# A nanobody against a Streptomyces carrier domain-containing protein

The surface that this nanobody covers is a mix of loop and helix: the target's N-terminal loop, the helix that follows it, and a helical stretch from the middle of the chain. The target is a carrier domain-containing protein from Streptomyces, and the sequence may be just one domain of it. All structures and binding outcomes here come from computation, with nothing measured.

Target: MTTLPPPSFEEQVATLLTTRFGIDKSDATPEATFSALELDSLAIVELSLALQEVFGVPVGEDELNAEHTIGDTAGIVAAKLGTSASGAGQEGTAG

Starting nanobody: EVQLVESGGGLVQPGGSLRLSCAASGRTANIALMAWFRQAPGQEREFVAGIWVIVETTLYADSVRGRFTNSRDNSKNTLYLQMNSLRAEDTAVYYCAAVRAGYYDYYYDPSYMEYWGQGTLVTVSS

Predicted starting complex, target first:
């Protein structure tokens, strides 16, 4: 089998933070809270809008807060898409 | 809606190079994967190369790995396929394809692609 697994939602959320929000890649771990990343309330709202745009799922302003982590956020996105946050090793059965 | 328009196909000698372009327009913000497929006469469409948009991870079919390079220009919303060391068996119509977020199964299978371009012909012949 020569196929590669798709990227996890944790990888994708971390990449959005590093590329669009200026977060250092070394800081953008799944355990990092948004407060530890120094995102203020406006930045968290901007993140919710970016997630909605990029993933095509509604992410309300009240769904993210400073105590959430990158991992929490990936889980929220995955649940709204009906799939796993980590994604690795997924069965390739057509639905 | 998403529209995909391929360009850059043509006639080239074996060992030569071509660069294909796929311009995406419309509601492109939630595209998760952009990919190239090709179809030779009498054959089914086959996966050639792809890119996961957010993480920018590139994927290649074994038959083109090392010869083709997939890349994307965010500012133009354009996918490129640089094809080097072309061979007669690379002759095909090349299609750009895309799928939105939530479609992570079987990215190599054309039945899972949501959007298709009309194709651009590449002929590798002396």
């Amino acid at each position: 089998m020569t196929t590669l697994p798709p990227p996890s939602f944790e990888e994708q959320v971390a990449t959005l933070l590093t590329t669009r929000f200026g977060i250092d890649k070394s800081d953008a771990t799944p355990e990092a809270t948004f407060s530890a990343l120094e995102l203020d309330s406006l930045a968290i709202v901007e993140l919710s809008l970016a997630l909605q745009e990029v993933f095509g799922v509604p992410v309300g302003e009240d769904e993210l807060n400073a105590e959430h982590t990158i991992g929490d956020t990936a889980g929220i996105v995955a649940a709204k898409l009906g799939t796993s946050a980590s994604g690795a090793g997924q069965e390739g059965t057509a639905g | 809606e998403v529209q995909l328009v391929e360009s850059g196909g043509g006639l080239v000698q074996p060992g030569g190079s071509l660069r294909l372009s796929c311009a995406a327009s419309g509601r492109t913000a939630n595209i998760a994967l952009m990919a190239w497929f090709r179809q030779a006469p009498g054959q089914e469409r086959e996966f050639v190369a792809g890119i996961w948009v957010i993480v920018e991870t590139t994927l290649y079919a074994d038959s083109v790995r090392g010869r083709f390079t997939n890349s994307r220009d965010n500012s133009k919303n354009t996918l490129y396929l640089q094809m080097n060391s072309l061979r007669a068996e690379d002759t095909a119509v090349y299609y750009c394809a895309a799928v939105r977020a939530g479609y992570y199964d079987y990215y190599y299978d054309p039945s899972y692609m949501e959007y298709w371009g009309q194709g651009t012909l590449v002929t590798v012949s002396s």

Residues are numbered sequentially along each chain, without an antibody numbering scheme. Each design is made from, and compared with, the best one so far, which we call the reference.

## V55T/Y104I

Can we order V55T/Y104I without worrying about losing binding? No, binding is predicted to drop. In the reference, binder V55 in CDR2 rests against target P7, E11 and Q12, and Y104 in CDR3 meets target P6. Threonine swaps a methyl for a hydroxyl, while isoleucine gives up the ring. The variant has no reliable pose, and either change could be responsible.

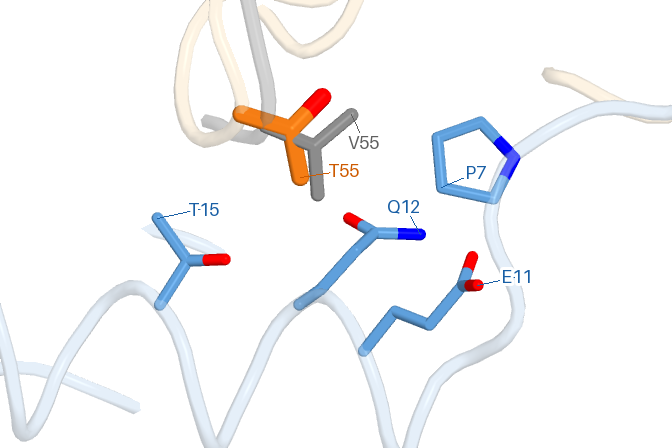
V55T beside target P7, E11, Q12 and T15, with the old side chain gray, the new one orange and target residues blue. Here and below, any dashes link polar atoms that lie close in one sampled model; the discussion ignores those that don't recur across predictions.

## Y112V

Should we worry that Y112V might wreck binding? No, it is predicted to enhance it. Neither tyrosine nor valine at this CDR3 position touches the target consistently, so contacts do not explain the gain. The smaller, branched side chain may influence how the loop sits. V112 joins the reference.

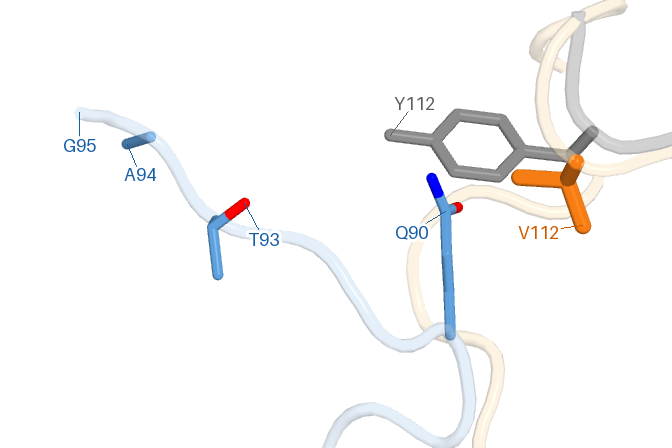
Y112V with target Q90, T93, A94 and G95.

## Y103F/V112Y

Does Y103F/V112Y strengthen binding? No, predicted binding gets much weaker. Neither CDR3 position has a stable target contact in the reference, and the variant cannot be placed with confidence. It both removes the hydroxyl of binder Y103 and undoes the helpful valine, so we cannot tell what the hydroxyl alone is worth.

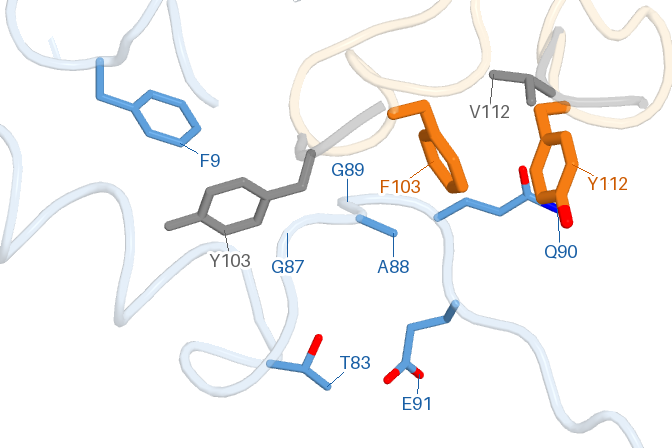
Y103F/V112Y laid onto the reference pose, with target F9, T83 and G87 through E91.

## N30Y/Y104E

Is N30Y/Y104E safe to order? No, binding is expected to fall sharply. Binder N30 in CDR1 lies against target V54, and binder Y104 now only grazes target P6. The changes put a bulky ring at the first position and a negative charge at the second. Either might be a poor match for its nonpolar neighbor, and no dependable pose emerges.

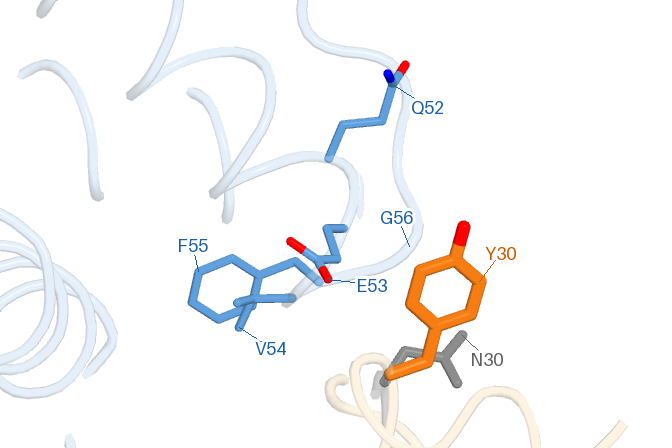
N30Y with target Q52 through G56.

## N30K/Y104Q

Is there reason to fear N30K/Y104Q? Yes, binding is predicted to worsen greatly. The same contacts, with target V54 and P6, are at stake, and the pose is again uncertain. Glutamine is neutral, so a negative charge at binder position 104 cannot explain both losses. Both designs do enlarge residue 30 and replace an aromatic ring with a polar chain.

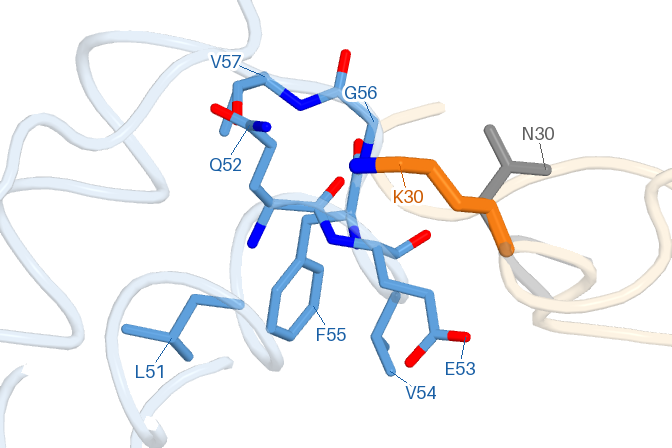
N30K laid onto the reference pose, with target L51 through V57.

## N30S/D105E/E114Q

Will N30S/D105E/E114Q tighten binding? Yes, the model expects stronger binding. Binder S30 keeps the contact with target V54 using a smaller side chain. In CDR3, D105E lengthens an acid and E114Q removes a charge, both without lasting target contact. The contacts single out none of these changes, and all three are carried forward.

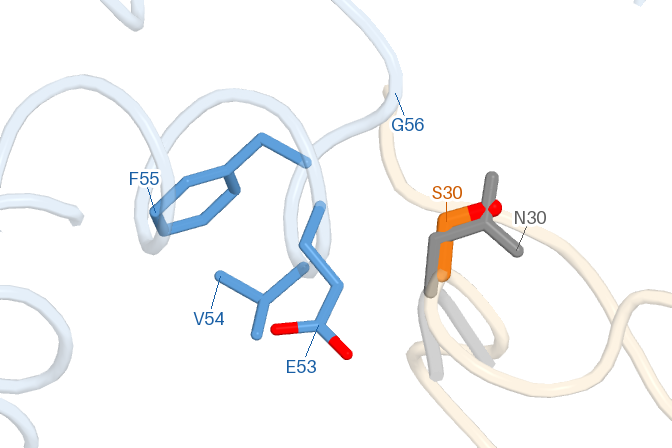
N30S with target E53, V54, F55 and G56.

## E105N

Can we make E105N without risking binding? No, a steep drop is predicted. Binder E105 has no regular partner on the target, yet asparagine here leaves the complex without a trustworthy pose. Since aspartate and glutamate have both served, the negative charge may matter indirectly, perhaps for the shape of CDR3.

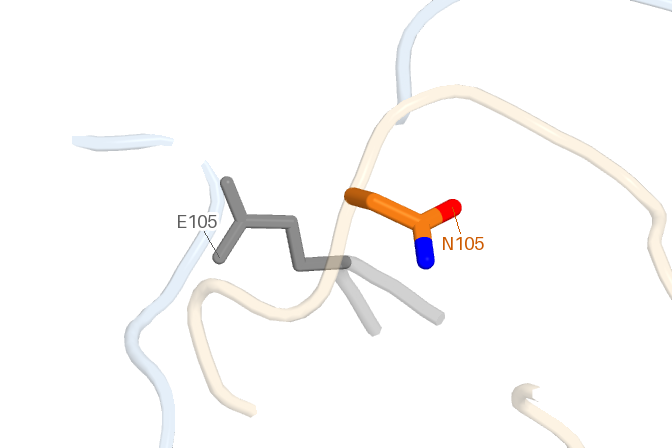
E105N, with no target residue close enough to be drawn.

## I54A/Y103L/Q114L

Should I54A/Y103L/Q114L make us nervous? Yes, modelled binding is far worse. Binder I54 in CDR2 nestles among target Q12, T15, L16, V54 and F55, and alanine is probably too short to fill that largely hydrophobic space. The two CDR3 positions have no settled contacts to lose, but they may contribute too, and the variant's pose is unresolved.

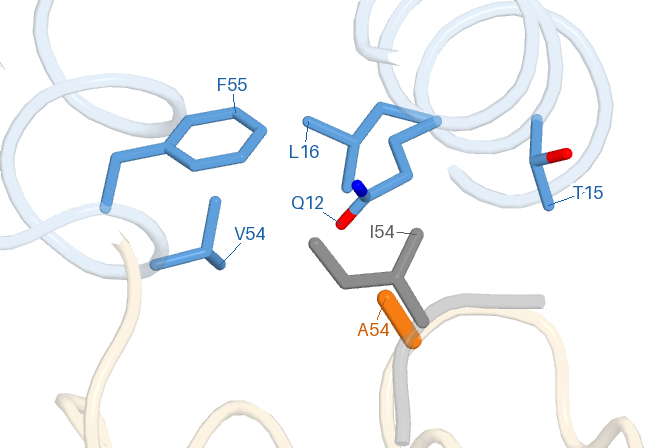
I54A laid onto the reference pose, with target Q12, T15, L16, V54 and F55.

## Y104S

Does Y104S improve the binder's grip? No, it is predicted to weaken it greatly. Binder Y104 leans on target P6, whereas the serine version finds no convincing pose. This change comes alone, so the position itself matters. Together with the glutamate and glutamine designs, it suggests a need for nonpolar bulk here.

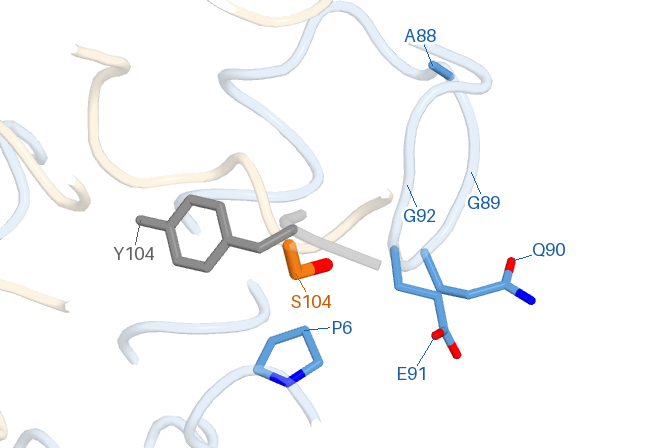
Y104S with target P6 and A88 through G92.

## W52F/Y103R

Could we order W52F/Y103R and count on keeping binding? No, binding is expected to suffer badly. Binder W52 in CDR2 covers target P6 and P7, and proline rings pair well with broad aromatic faces. Phenylalanine offers less surface, while arginine adds a positive charge at position 103, which has no firm contact in the reference. The pose becomes uncertain, and the two effects cannot be separated.

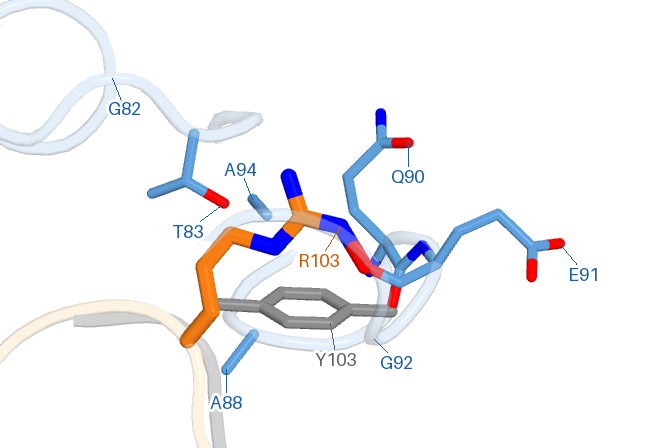
Y103R with target G82, T83, A88, Q90, E91, G92 and A94.

## V55N/Y103L

Might V55N/Y103L damage binding? Yes, the predicted loss is large. Asparagine puts a polar amide where binder V55 meets target P7, E11 and Q12, possibly spoiling a nonpolar fit. But leucine also removes the ring of binder Y103, and with no credible pose we cannot assign the loss to either.

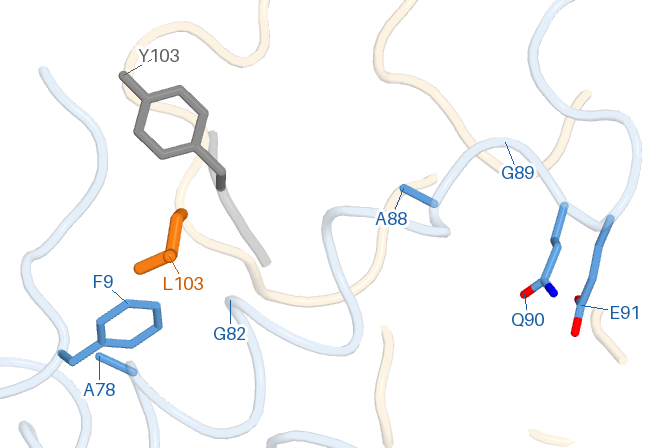
Y103L with target F9, A78, G82 and A88 through E91.

## A29Y/V55E

Is binding stronger with A29Y/V55E? No, it is computed to be much weaker. Binder A29 in CDR1 sits against target E53, where tyrosine may be too large. Glutamate at binder position 55 would bring a like charge near target E11. Both explanations are tentative, because the variant cannot be positioned reliably.

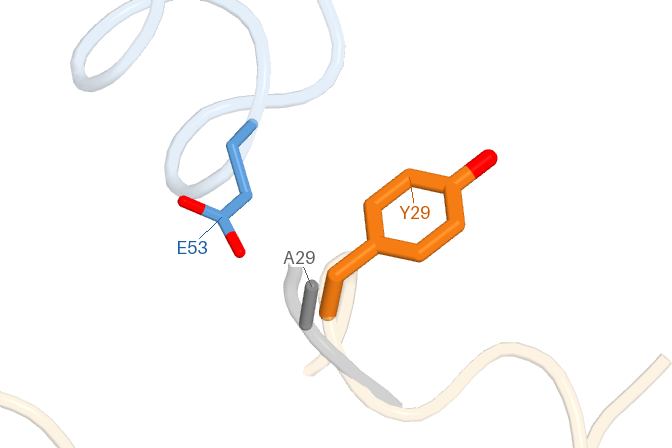
A29Y laid onto the reference pose, with target E53.

## T58P/Y104I

Can we order T58P/Y104I with an easy mind? Yes, predicted binding improves greatly. Binder T58 in CDR2 has no consistent contact, while proline brushes target L4 and may stiffen the loop. I104 keeps a light touch on target P6. Elsewhere, binder Y107 regains contact with target T3, and binder A101 loses contact with target L81.

Both changes enter the reference, with the credit undivided. Position 104 evidently does not require a ring. That makes V55T the likelier culprit in the first design, although the surrounding sequence has changed since then.

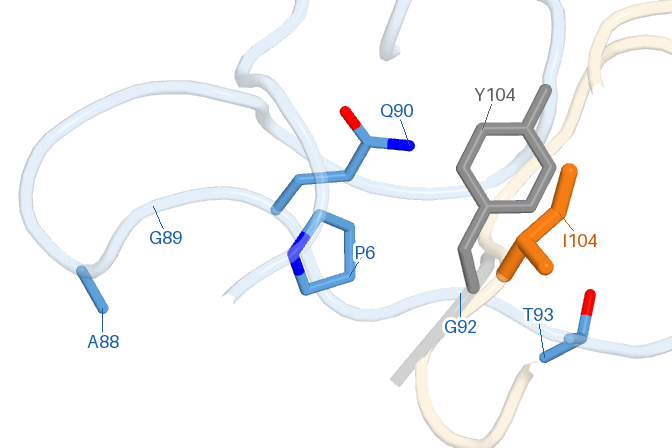
Y104I with target P6, A88, G89, Q90, G92 and T93.

## Y103W

Should we be concerned about Y103W? Yes, binding is predicted to fall a long way. In the current reference, binder Y103 has a well-defined site against target F9, L81, T83 and E91, with a hydrogen bond to the backbone of target A78. Tryptophan keeps T83 but exchanges the rest for target P6 and G87, losing the hydrogen bond. The site seems to need tyrosine's shape and hydroxyl, which would also fit the losses in designs carrying phenylalanine, leucine or arginine here.

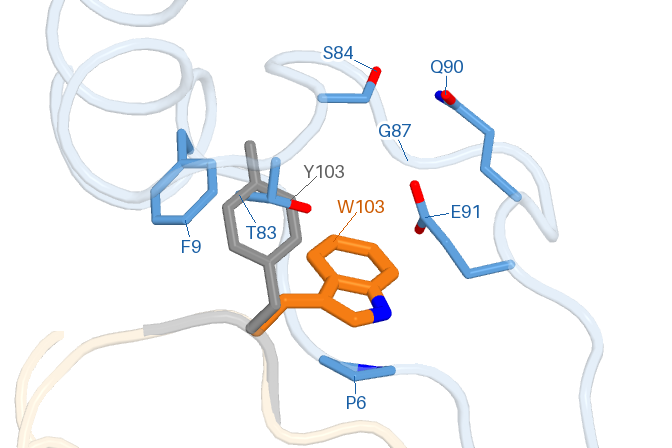
Y103W with target P6, F9, T83, S84, G87, Q90 and E91.

## I54R/Y107V/S111G

Does I54R/Y107V/S111G add binding strength? No, the prediction is far weaker binding. Arginine brings a charge to the hydrophobic site of binder I54, around target L16, V54 and F55. Valine removes the ring of binder Y107, a CDR3 residue that touches target T3 and hydrogen-bonds to the backbone of L4. Binder S111 has no stable contact, but glycine could loosen CDR3. Any of these might explain why no clear pose remains.

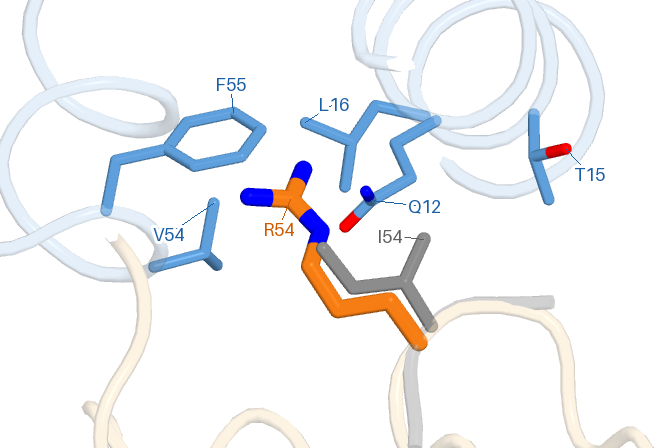
I54R laid onto the reference pose, with target Q12, T15, L16, V54 and F55.

## S30G/Y107R

Can S30G/Y107R go in without a cost to binding? No, the expected cost is heavy. Binder S30 skims target E53 through G56, and glycine instead makes a backbone-to-backbone hydrogen bond with E53. Binder R107, however, keeps neither of tyrosine's links to target T3 and L4. The pose shifts: binder A101 trades target F55 for L81, and framework residue D62 loses target M1. A looser hold on the target's N-terminus may outweigh the new bond, though neither change is tested alone.

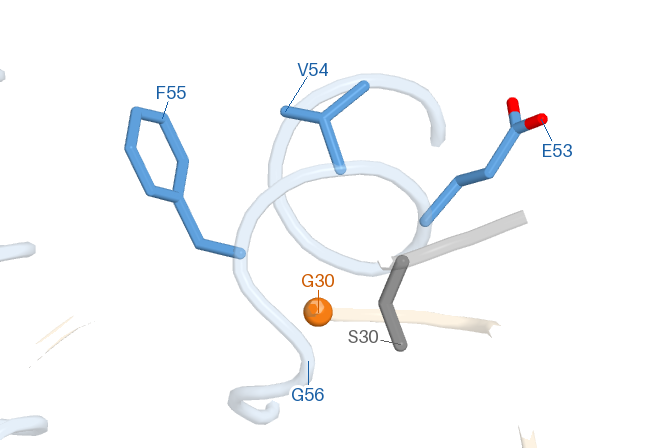
S30G with target E53, V54, F55 and G56.

## S30V/P58L/V99T

Need we worry about S30V/P58L/V99T? Yes, modelled binding worsens markedly. Binder V30 still grazes target E53 and V54 but no longer F55 or G56. Binder L58 touches target L4 as lightly as proline does, and position 99 in CDR3 has no persistent contact either way. These small differences do not explain so large a loss, and altered loop shape is only a possibility.

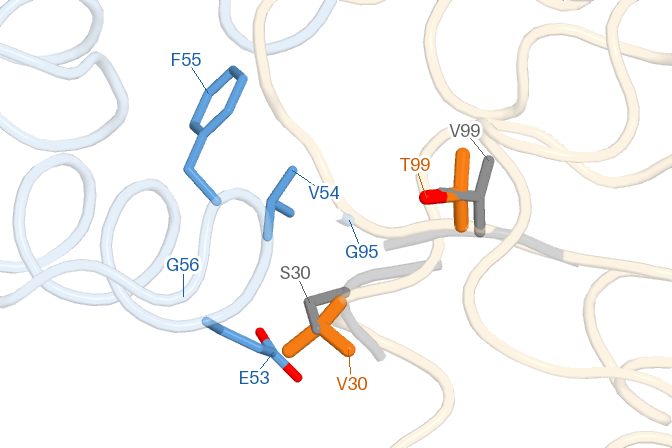
S30V and V99T with target E53 through G56 and G95.

## L59V

Does L59V make binding stronger? No, it is predicted to become much weaker. This CDR2 position still contacts target L4, but the neighboring contacts rearrange. Binder Y107 trades target T3 for P6, and binder D62 loses target M1. Binder Y108 gains a hydrogen bond to the target's L4 backbone, and binder A101 reaches target L81, without making up the loss. Leucine's extra length may keep the target's N-terminal loop properly seated.

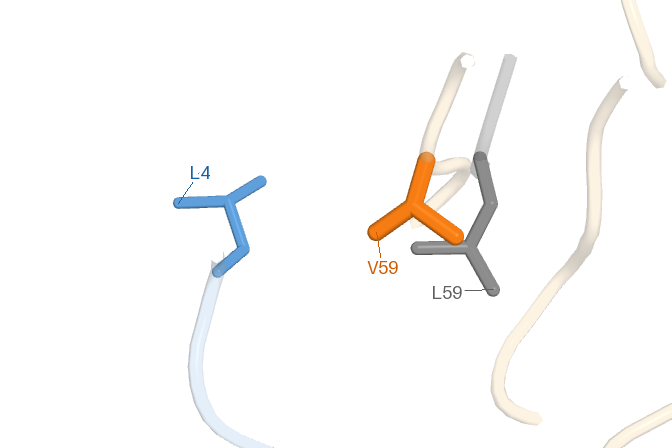
L59V with target L4.

## What this target wants from a binder

The best design is the reference reached with T58P/Y104I, carrying N30S/T58P/Y104I/D105E/Y112V/E114Q relative to the start. Its predicted binding is far better, and its interface is modelled with confidence.

Final nanobody: EVQLVESGGGLVQPGGSLRLSCAASGRTASIALMAWFRQAPGQEREFVAGIWVIVETPLYADSVRGRFTNSRDNSKNTLYLQMNSLRAEDTAVYYCAAVRAGYIEYYYDPSVMQYWGQGTLVTVSS

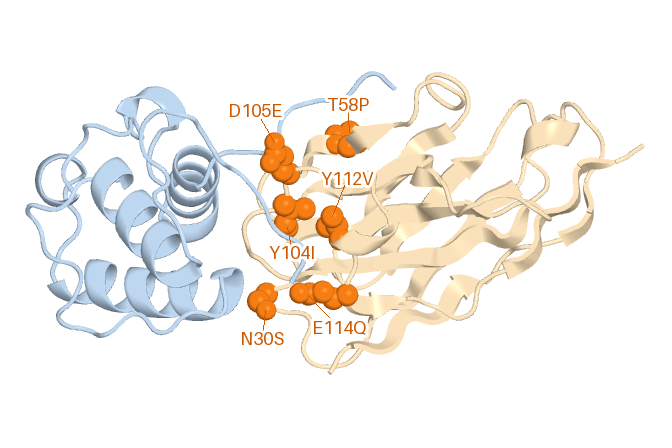
The final complex, with the target pale blue, the binder pale orange and side chains that differ from the start as orange spheres.

The predictions favor a close hold on the target's N-terminal loop. Binder framework residues F47 and D62 meet target M1, and D62 also hydrogen-bonds to T2. Binder L59, Y107 and Y108 line target T3 and L4, while W52 covers P6 and P7. Leucine's full length at 59 has direct support, whereas the case for the large rings at 52 and 107 rests on combined changes.

On the helices, the predictions favor branched nonpolar side chains at binder positions 54 and 55, with A101 against target F55 and small residues at 29 and 30 beside target E53 and V54. Position 103 appears to need tyrosine, to fit among target F9, L81 and T83 and bond to the backbone of A78. At 104, nonpolar bulk seems to be enough. Proline at 58, an acid at 105 and valine at 112 are worth keeping despite little or no contact.

The changes to avoid, as far as these predictions go, are polar or charged side chains at binder positions 54, 55 and 104, extra bulk at 29 and 30, and any replacement of Y103. Only the warnings about 103 and 104 are backed by changes made alone.